# Mutating a minibinder against a T9SS type A sorting domain-containing protein

The target was a T9SS type A sorting domain-containing protein from the Bacteroidota/Chlorobiota group.

Target sequence: MNYTNTENLDNHLNSLYKYCNPANIDNPKIEYSVQIYIPYRASVYLYFEDSENRVIFNIINGEILNEGIYSKNVDLSELPGGVYHYVILINGEKYKKTLYLDK

Starting minibinder: SAEELAEEIIKVVKEENPNASPKEIAEEAIKIIAKHGFLVPKKAWDKLEELVKRDEKDVSLDEVKKLLGEALKYGASLPPLNQ

The predicted pose of the binder on its target:
Amino acid sequence: MNYTNTENLDNHLNSLYKYCNPANIDNPKIEYSVQIYIPYRASVYLYFEDSENRVIFNIINGEILNEGIYSKNVDLSELPGGVYHYVILINGEKYKKTLYLDK
Amino acid sequence: SAEELAEEIIKVVKEENPNASPKEIAEEAIKIIAKHGFLVPKKAWDKLEELVKRDEKDVSLDEVKKLLGEALKYGASLPPLNQ
């Protein structure tokens, strides 16, 4: 089984993964932001889903973005406790992140 | 811990650039955080963005470590992107 030029990065990120699992948000009243890296000019979606994978709000809805790092504010203060996902689509490639919100 | 994660990110940056200044370390750490799509406290992120706008002589490694730890406190636990 062969990995590409991301293999060394993946090994380092796998060790980082254990320090961040799970993403347990115990202070929903402070302001948060999501960082996204757009590696080339792309169509971008950024939205949040509930535990049933239903979209609950959109932050970026098909906007064409150039290469760069983008920060988007996220307000979690009104969400009930539970499991949520946020989804990043870059030219149709989906990246899903899970978070746990304490009540 | 967020502090351990911050130290690992710094190690990764230094492995690729052993002579990286504290400012350069912070710049690369920001890219790593963004590539993971982490959800971060906005105030901690704003401080990191301000820090990388300073002259290199005004950026200490201790401040970089502290701000990275604050930003990573609630990092999302996810597999690497695009795998």

Every structure and binding outcome here came from computational prediction, not from measurement.

## Step 1: Ala34Lys + Lys35Leu + Leu81Phe

In the starting binder, Ala34 (helix 2) sat against target Gln35, Tyr37 and Ile69, its neighbour Lys35 against target Tyr37, and loop residue Leu81 against target Tyr95. Predicted binding was weaker, so the start remained the template, the best design so far on which each step was built.

Lys34 gained a backbone hydrogen bond with target Tyr37 but lost Gln35. Leu35 kept its contact, while Phe81 only grazed its partner. A long lysine may have suited the alanine's site poorly.

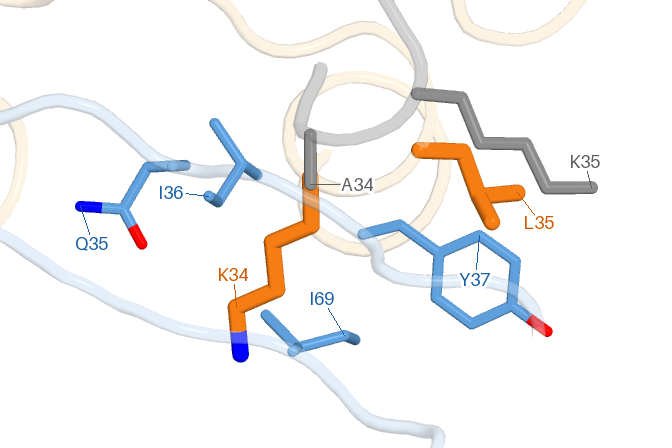
Ala34Lys + Lys35Leu near target Gln35, Ile36, Tyr37 and Ile69, with old side chains gray, new ones orange and target residues blue. Dashes in these pictures mark polar contacts in a single prediction; the discussion ignores those that don't recur across predictions.

## Step 2: Glu8Ala + Val40Ile + Ala76Gly + Ser77Pro

Binder Glu8 (helix 1) lay against target Leu16 and Tyr19. Val40, in the binder's strand, paired backbones with target Ser33 and touched Gln35, while loop residues Ala76 and Ser77 made only glancing contacts. The predicted effect was negative.

The binder shifted and Pro77 reached target Tyr17, but binder positions 4 and 8 both lost target Tyr19. Ile40 kept valine's contacts. The looser hold of helix 1 may have contributed.

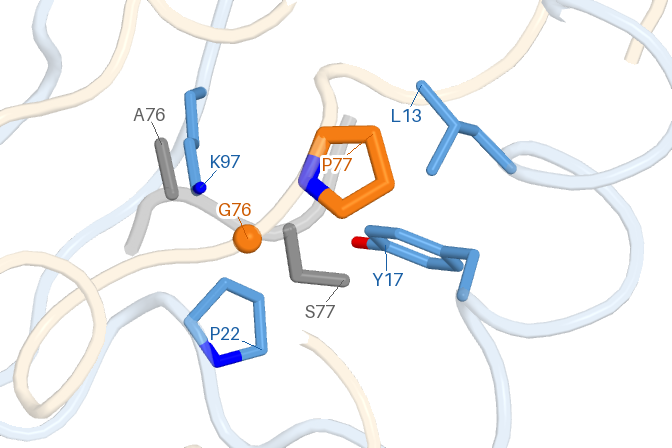
Ser77Pro + Ala76Gly with target Leu13, Tyr17, Pro22 and Lys97, the old binder overlaid on the new pose.

## Step 3: Lys35Thr + Pro41Tyr + Tyr74Phe + Pro79Glu

Binder Lys35 touched target Tyr37, and strand residue Pro41 touched target Ile30 and Tyr32. In the binder's tail, Tyr74 contacted target Asn24, Ile25 and Tyr32 and hydrogen-bonded to Asp26, while Pro79 brushed target Lys97. Predicted affinity increased, and this became the template.

In a shifted pose, Tyr41 kept proline's partners and Phe74 met target Tyr32 and Leu101. Thr35 and Glu79 made little contact. Binder Ile33 gained target Gln35 and Leu39 gained target Val34, though helix 1 lost some contacts. Tyrosine suits a strand better than proline and offers more surface, a plausible but unisolated benefit.

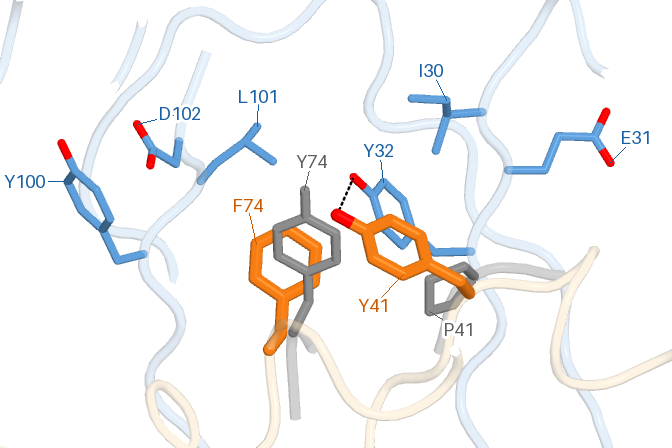
Tyr74Phe + Pro41Tyr near target Ile30, Tyr32 and Leu101, the old binder overlaid on the new pose.

## Step 4: Val40Ile + Lys73Arg

Binder Val40 still paired with target Ser33 and touched Gln35, whereas loop residue Lys73 had no steady partner. Predicted binding was much weaker.

The complex could not be modelled reliably, leaving no new contacts to read. Isoleucine's extra carbon might have crowded the paired strands.

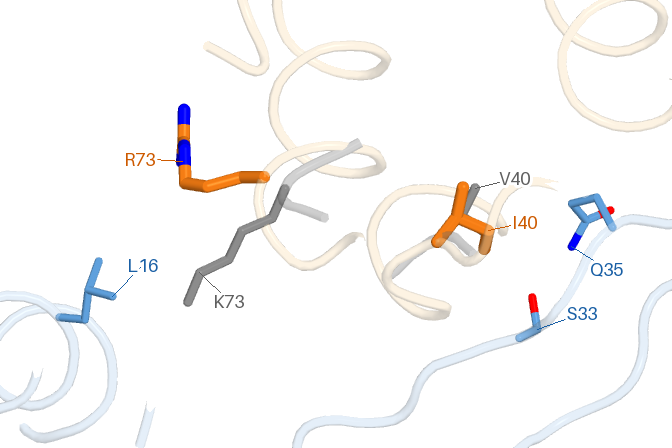
Val40Ile + Lys73Arg with target Leu16, Ser33 and Gln35, the variant overlaid on the template's pose.

## Step 5: Leu39Phe + Phe74Tyr

Binder strand residue Leu39 nestled among target Tyr32, Ser33, Val34, Tyr86 and Leu99, its backbone hydrogen-bonded to Tyr86. Binder Phe74 touched target Tyr32 and Leu101. The pair was expected to hurt badly.

No trustworthy binding mode emerged. Since the starting binder had accommodated Tyr74, a rigid ring in leucine's largely hydrophobic pocket was the likelier problem.

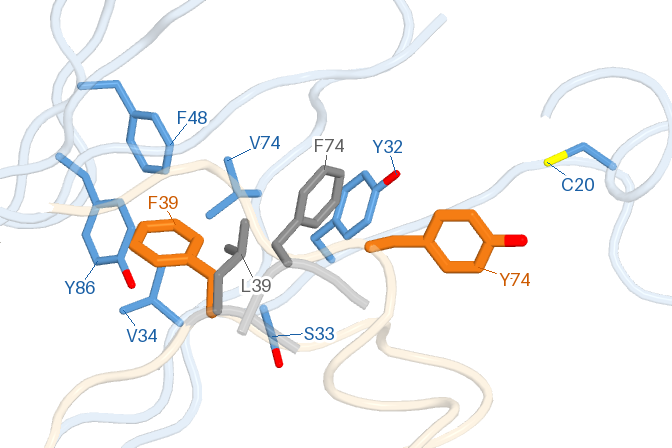
Leu39Phe + Phe74Tyr near target Tyr32, Val34, Phe48 and Tyr86, the variant overlaid on the template's pose.

## Step 6: Val12Ile + Val40Ile

Binder Val12 (helix 1) had no consistent target contact, while Val40 lay along target Ser33 and Gln35. Predicted affinity decreased sharply.

The binder's placement became uncertain. Ile40 was shared with steps 2 and 4, which strengthened the suspicion against it.

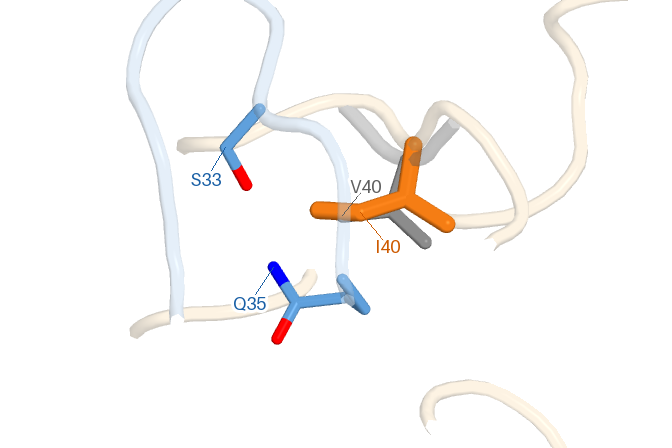
Val40Ile beside target Ser33 and Gln35, the variant overlaid on the template's pose.

## Step 7: Leu39Phe + Lys73Met + Phe74Ile + Leu78Tyr

Binder Leu39 occupied the pocket by target Val34 and Tyr86. In the tail, Phe74 touched target Tyr32 and Leu101, Leu78 skimmed target Thr98, and Lys73 had no regular partner. The predicted effect was strongly negative.

Again there was no dependable complex. The recurrence of Phe39 suggested an overfilled pocket, although the tail mutations could also have mattered.

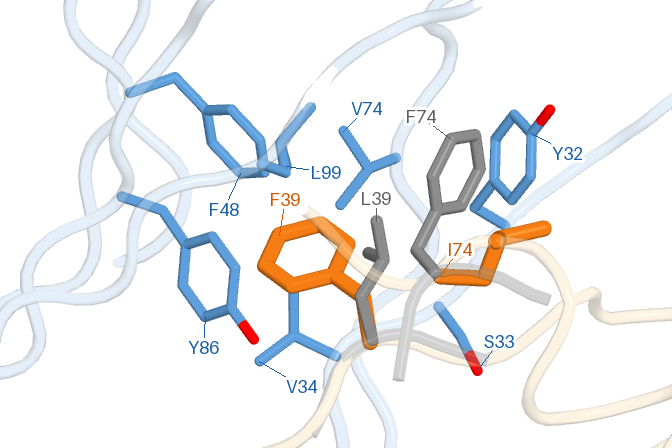
Leu39Phe + Phe74Ile near target Tyr32, Val34, Tyr86 and Leu99, the variant overlaid on the template's pose.

## Step 8: Thr35Glu + Leu78Pro + Leu81Met

All three binder residues were lightly engaged, Thr35 with target Tyr37 and both leucines with target Thr98. Predicted binding was stronger, and the mutations entered the template.

Glu35 rested against target Tyr37 and Pro78 against target Lys18. Met81 found no steady partner, and binder Phe74 lost target Leu101. Glutamate is longer and more helix-friendly than threonine, and proline stiffens a loop, so either might have helped.

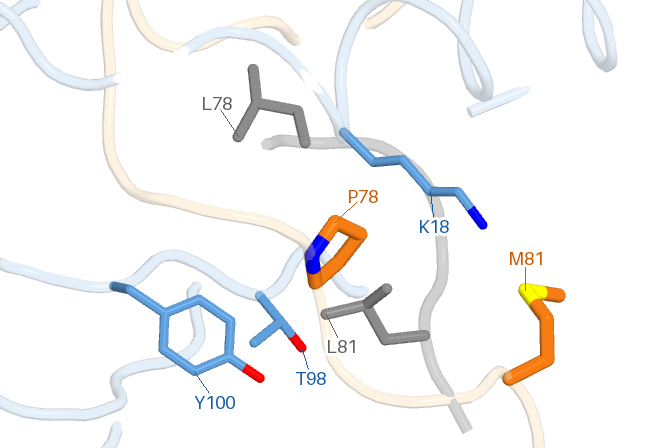
Leu78Pro + Leu81Met with target Lys18, Thr98 and Tyr100, the old binder overlaid on the new pose.

## Step 9: Glu8Met + Ala34Ser + Phe38Ile

Binder Glu8 now hydrogen-bonded to target His12 and also touched Leu13 and Leu16. Ala34 fitted against target Gln35, Ile36, Tyr37 and Ile69. Phe38, just before the binder's strand, contacted target Leu13 and Tyr17 and paired backbones with Gln35. Predicted affinity fell steeply.

The binder moved. Ser34 kept alanine's contacts, but Met8 merely brushed target Leu16 and Ile38 retained only the backbone bond. Binder Leu5 also lost target Leu13. A weakened grip on the target's helix probably explained much of the drop.

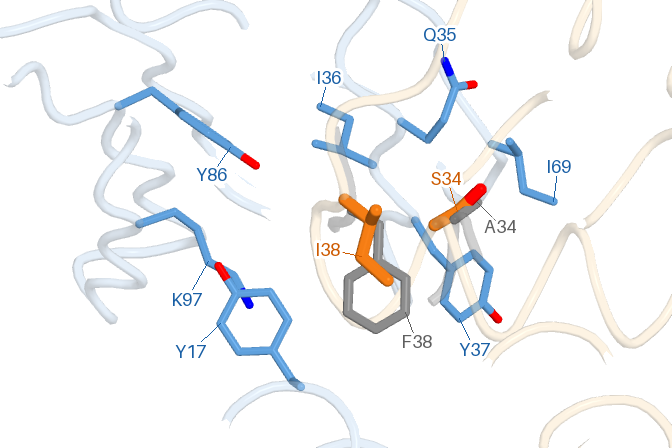
Ala34Ser + Phe38Ile near target Tyr17, Gln35, Tyr37 and Ile69.

## Step 10: Ile32Gln + Glu35Lys + Leu39Ile + Lys42Ala

Binder Ile32 (helix 2) grazed target Leu13, Glu35 touched target Tyr37, and Leu39 filled its pocket, with backbone bonds to target Tyr17 and Tyr86. Lys42 (helix 3) paired backbones with target Glu31 and also touched Asn73. This set was expected to hurt severely.

The model settled on no credible arrangement. Isoleucine branches closer to the backbone than leucine and may have fitted poorly, while Ala42 removed a positive charge beside target Glu31. The causes could not be separated.

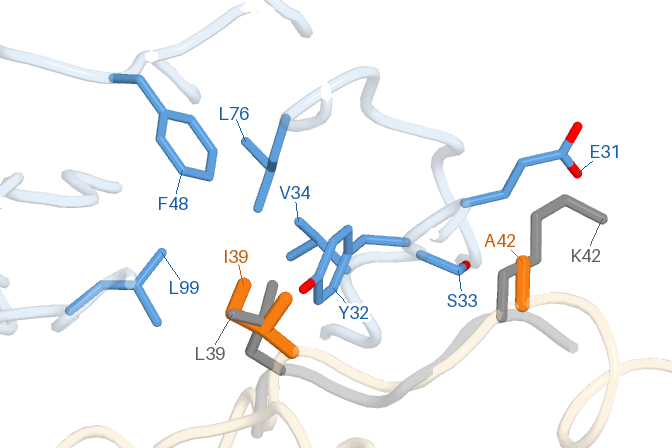
Leu39Ile + Lys42Ala near target Glu31, Tyr32, Val34 and Leu99.

## Step 11: Glu4Ile + Leu39Ala + Phe74His + Pro78Glu

Binder Glu4 (helix 1) and Phe74 lightly touched target Leu16 and Pro22, respectively. Leu39 sat in its pocket, and Pro78 met target Lys18. Predicted binding weakened.

Ala39 kept the backbone bonds and contact with target Tyr86, but lost Tyr32, Ser33 and Val34. Glu78 had no stable partner. Ile4 engaged target Leu16 and His74 reached target Tyr32, apparently too little to offset an underfilled pocket.

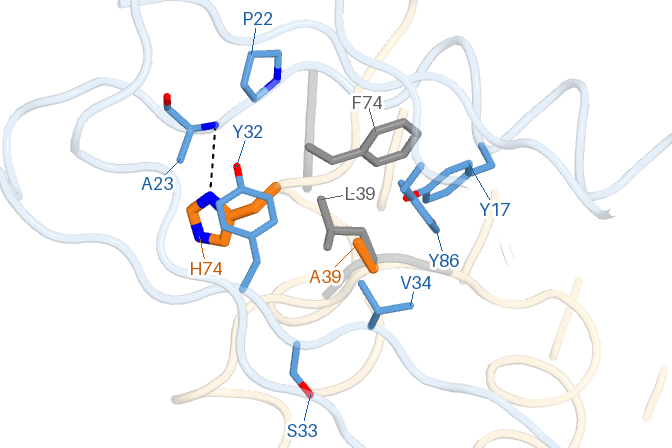
Leu39Ala + Phe74His near target Tyr17, Tyr32, Val34 and Tyr86.

## Step 12: Glu8Asp + Lys31Glu + Glu35Gln + Ala76Met

Binder Glu8 hydrogen-bonded to target His12. On helix 2, Lys31 touched target Ile69 and Glu35 touched target Tyr37, while Ala76 skimmed target Lys18, Cys20 and Tyr100. The predicted effect was negative.

Glu31 and Gln35 kept their partners in a shifted pose, and Met76 engaged target Cys20. However, Asp8 only grazed target Leu16, and binder Leu5 and Leu39 both lost target Tyr17. Aspartate was perhaps too short to do glutamate's job.

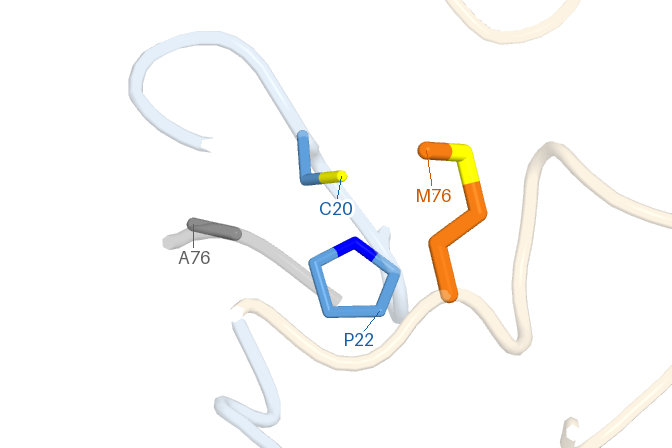
Ala76Met with target Cys20 and Pro22, the old binder overlaid on the new pose.

## Step 13: Val40Ile + Lys73Arg

The pair from step 4 returned on the newer template, where binder Val40 lay against target Ser33 and Gln35, and Lys73 brushed target Asn21 and Pro22. Predicted binding was far weaker.

Ile40 preserved valine's contacts and Arg73 added one with target Ala23, so the contacts did not explain the loss.

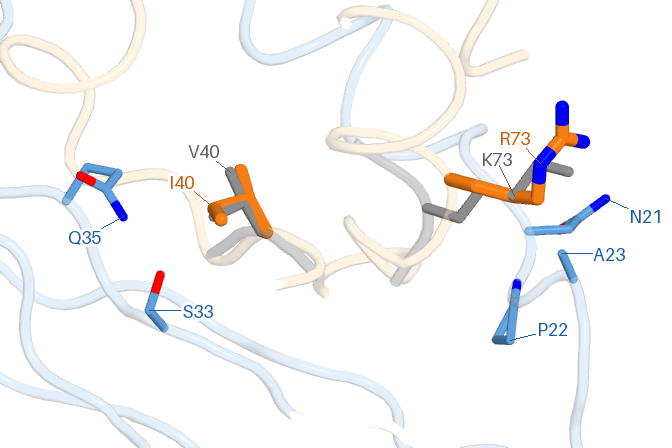
Val40Ile + Lys73Arg with target Asn21, Pro22, Ala23, Ser33 and Gln35.

## Step 14: Ala34Val + Ser77Ala

Binder Ala34 sat against target Gln35, Ile36, Tyr37 and Ile69, with a backbone bond to Tyr37. Ser77 hydrogen-bonded to the backbone of target Lys18. A large decrease in predicted affinity followed.

No convincing complex formed in the model. Branched valine may have obstructed the close backbone approach, and Ala77 lacked serine's bonding hydroxyl.

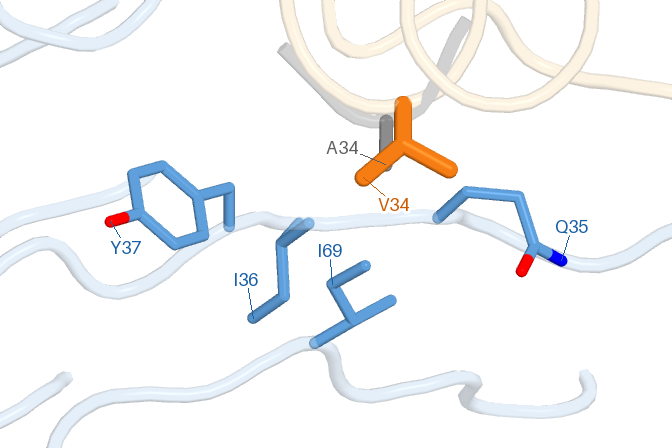
Ala34Val near target Gln35, Ile36, Tyr37 and Ile69.

## Step 15: Trp45Tyr + Lys73Arg

Binder Trp45 (helix 3) leaned on target Gln35 and hydrogen-bonded to it, while Lys73 grazed target Asn21 and Pro22. The pair was expected to help and was carried into the template.

Tyr45 kept the contact without the hydrogen bond, and Arg73 had no lasting partner. Binder Phe74 engaged target Asn21 and Pro22, and Gly75 paired backbones with Asn21, though Pro78 lost target Lys18. The benefit may have come indirectly through this reseated tail. Arg73 was evidently tolerable here, pointing further to Ile40 in steps 4 and 13.

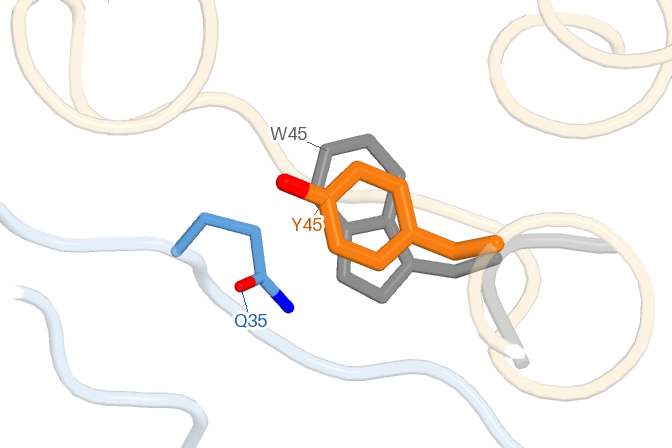
Trp45Tyr beside target Gln35.

## Step 16: Ile33Val + Ala34Asp

Binder Ile33 (helix 2) touched target Gln35, and Ala34 held its site by target Ile36, Tyr37 and Ile69. The predicted effect was very negative.

The binder could not be placed with confidence. Aspartate would have brought both bulk and charge into a close, partly hydrophobic contact, which was probably costly.

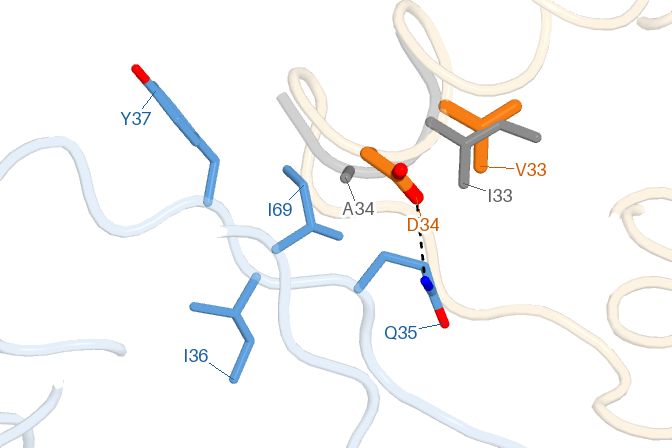
Ala34Asp + Ile33Val near target Gln35, Ile36, Tyr37 and Ile69.

## Step 17: Glu8Leu + Ile33Val + Ala76Gly

Binder Glu8 contacted target His12, Leu13 and Leu16, hydrogen-bonding to the histidine. Ile33 touched target Gln35, and Ala76 brushed target Tyr19 and Asn21. Predicted affinity decreased.

Leu8 kept the same neighbours but lost the hydrogen bond, and Val33 kept target Gln35. As the binder shifted, Leu39 lost its bond to target Tyr17, Tyr41 lost target Tyr32, and Phe74 lost target Cys20. The missing polar anchor or a floppier tail could have been responsible. This milder loss with Val33 also implicated Asp34 in step 16.

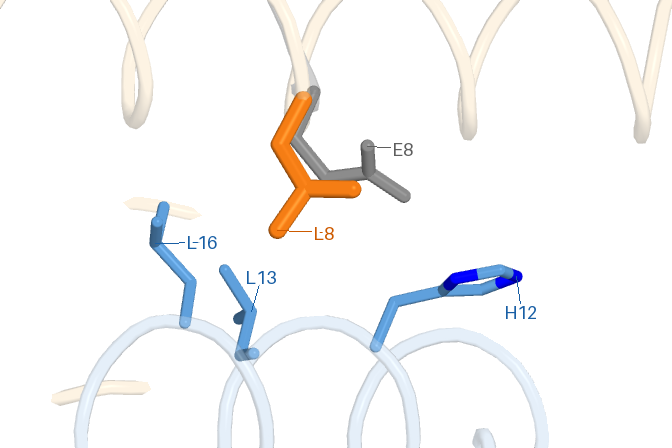
Glu8Leu near target His12, Leu13 and Leu16.

## Step 18: His36Asn + Leu39Lys + Gly75His + Ser77Phe

Binder His36 (helix 2) hydrogen-bonded to target Asp10, touched Leu13 and bonded through its backbone to Lys97. Leu39 filled its pocket, Gly75 paired with target Asn21, and Ser77 skimmed target Tyr19 and Asn21. Predicted binding became much weaker.

The modelled complex was too uncertain to interpret. Burying lysine in the hydrophobic pocket was a likely penalty, though the histidine and glycine replacements also put hydrogen bonds at risk.

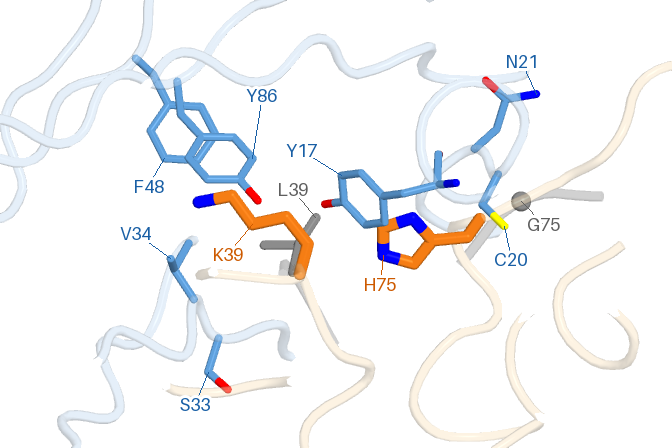
Leu39Lys + Gly75His near target Tyr17, Asn21, Val34 and Tyr86, the variant overlaid on the template's pose.

## Step 19: Ala34Asp + Val40Ile

Binder Ala34 and Val40 both touched target Gln35, and made backbone bonds with target Tyr37 and Ser33, respectively. The combination was expected to hurt greatly.

No reliable pose was found. Both mutations had appeared in earlier losses, and either could have disturbed the fit along the target strand.

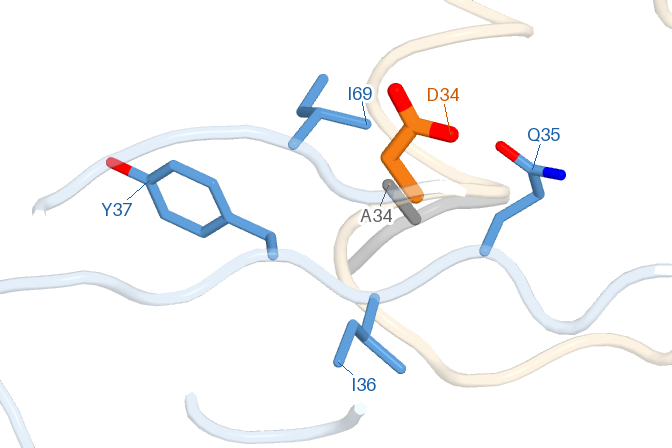
Ala34Asp near target Gln35, Ile36, Tyr37 and Ile69, the variant overlaid on the template's pose.

## The final design

The best design came from step 15 and accumulated the mutations of steps 3, 8 and 15: Lys35Glu + Pro41Tyr + Trp45Tyr + Lys73Arg + Tyr74Phe + Leu78Pro + Pro79Glu + Leu81Met. Its interface was modelled confidently, and its predicted binding was much stronger than the start's.

Final sequence: SAEELAEEIIKVVKEENPNASPKEIAEEAIKIIAEHGFLVYKKAYDKLEELVKRDEKDVSLDEVKKLLGEALRFGASPEPMNQ

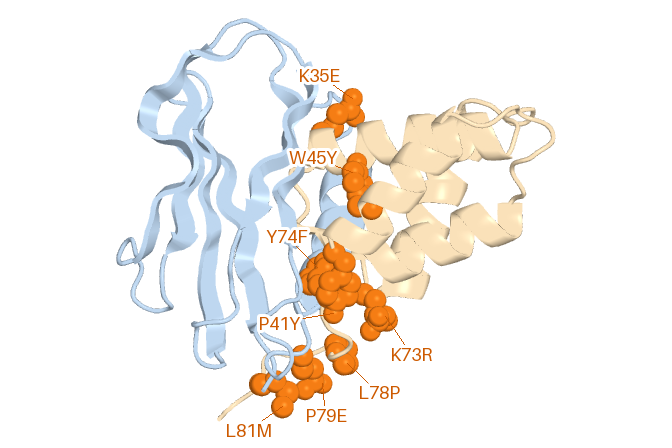
The final complex, with the target pale blue, the binder pale orange and side chains differing from the start as orange spheres.

## What this target wants from a binder

The predictions favored backbone pairing along the target strand region from Glu31 to Tyr37, through binder positions 34, 38, 40 and 42. Binder Ala34 and Val40 were best left small, and Leu39 suited the hydrophobic pocket around target Val34 and Tyr86. Every variant carrying Lys, Ser, Val or Asp at 34, Ile at 40, or Phe, Ile, Ala or Lys at 39 had weaker predicted binding. Lys42 supplied a positive charge beside target Glu31.

Against the target's helix, the predictions favored binder Glu8 hydrogen-bonding to His12, His36 bonding to Asp10, and aromatic Phe38 covering Leu13 and Tyr17. Variants with a shorter or nonpolar residue at 8 all fared worse.

The predicted gains came around this core, with binder Glu35 against target Tyr37, Tyr41 against target Ile30 and Tyr32, Tyr45 against target Gln35, and Phe74 and Gly75 along the target loop around Asn21. Because no mutation was tried alone, these preferences remained inferences, best supported at binder positions 8, 34, 39 and 40.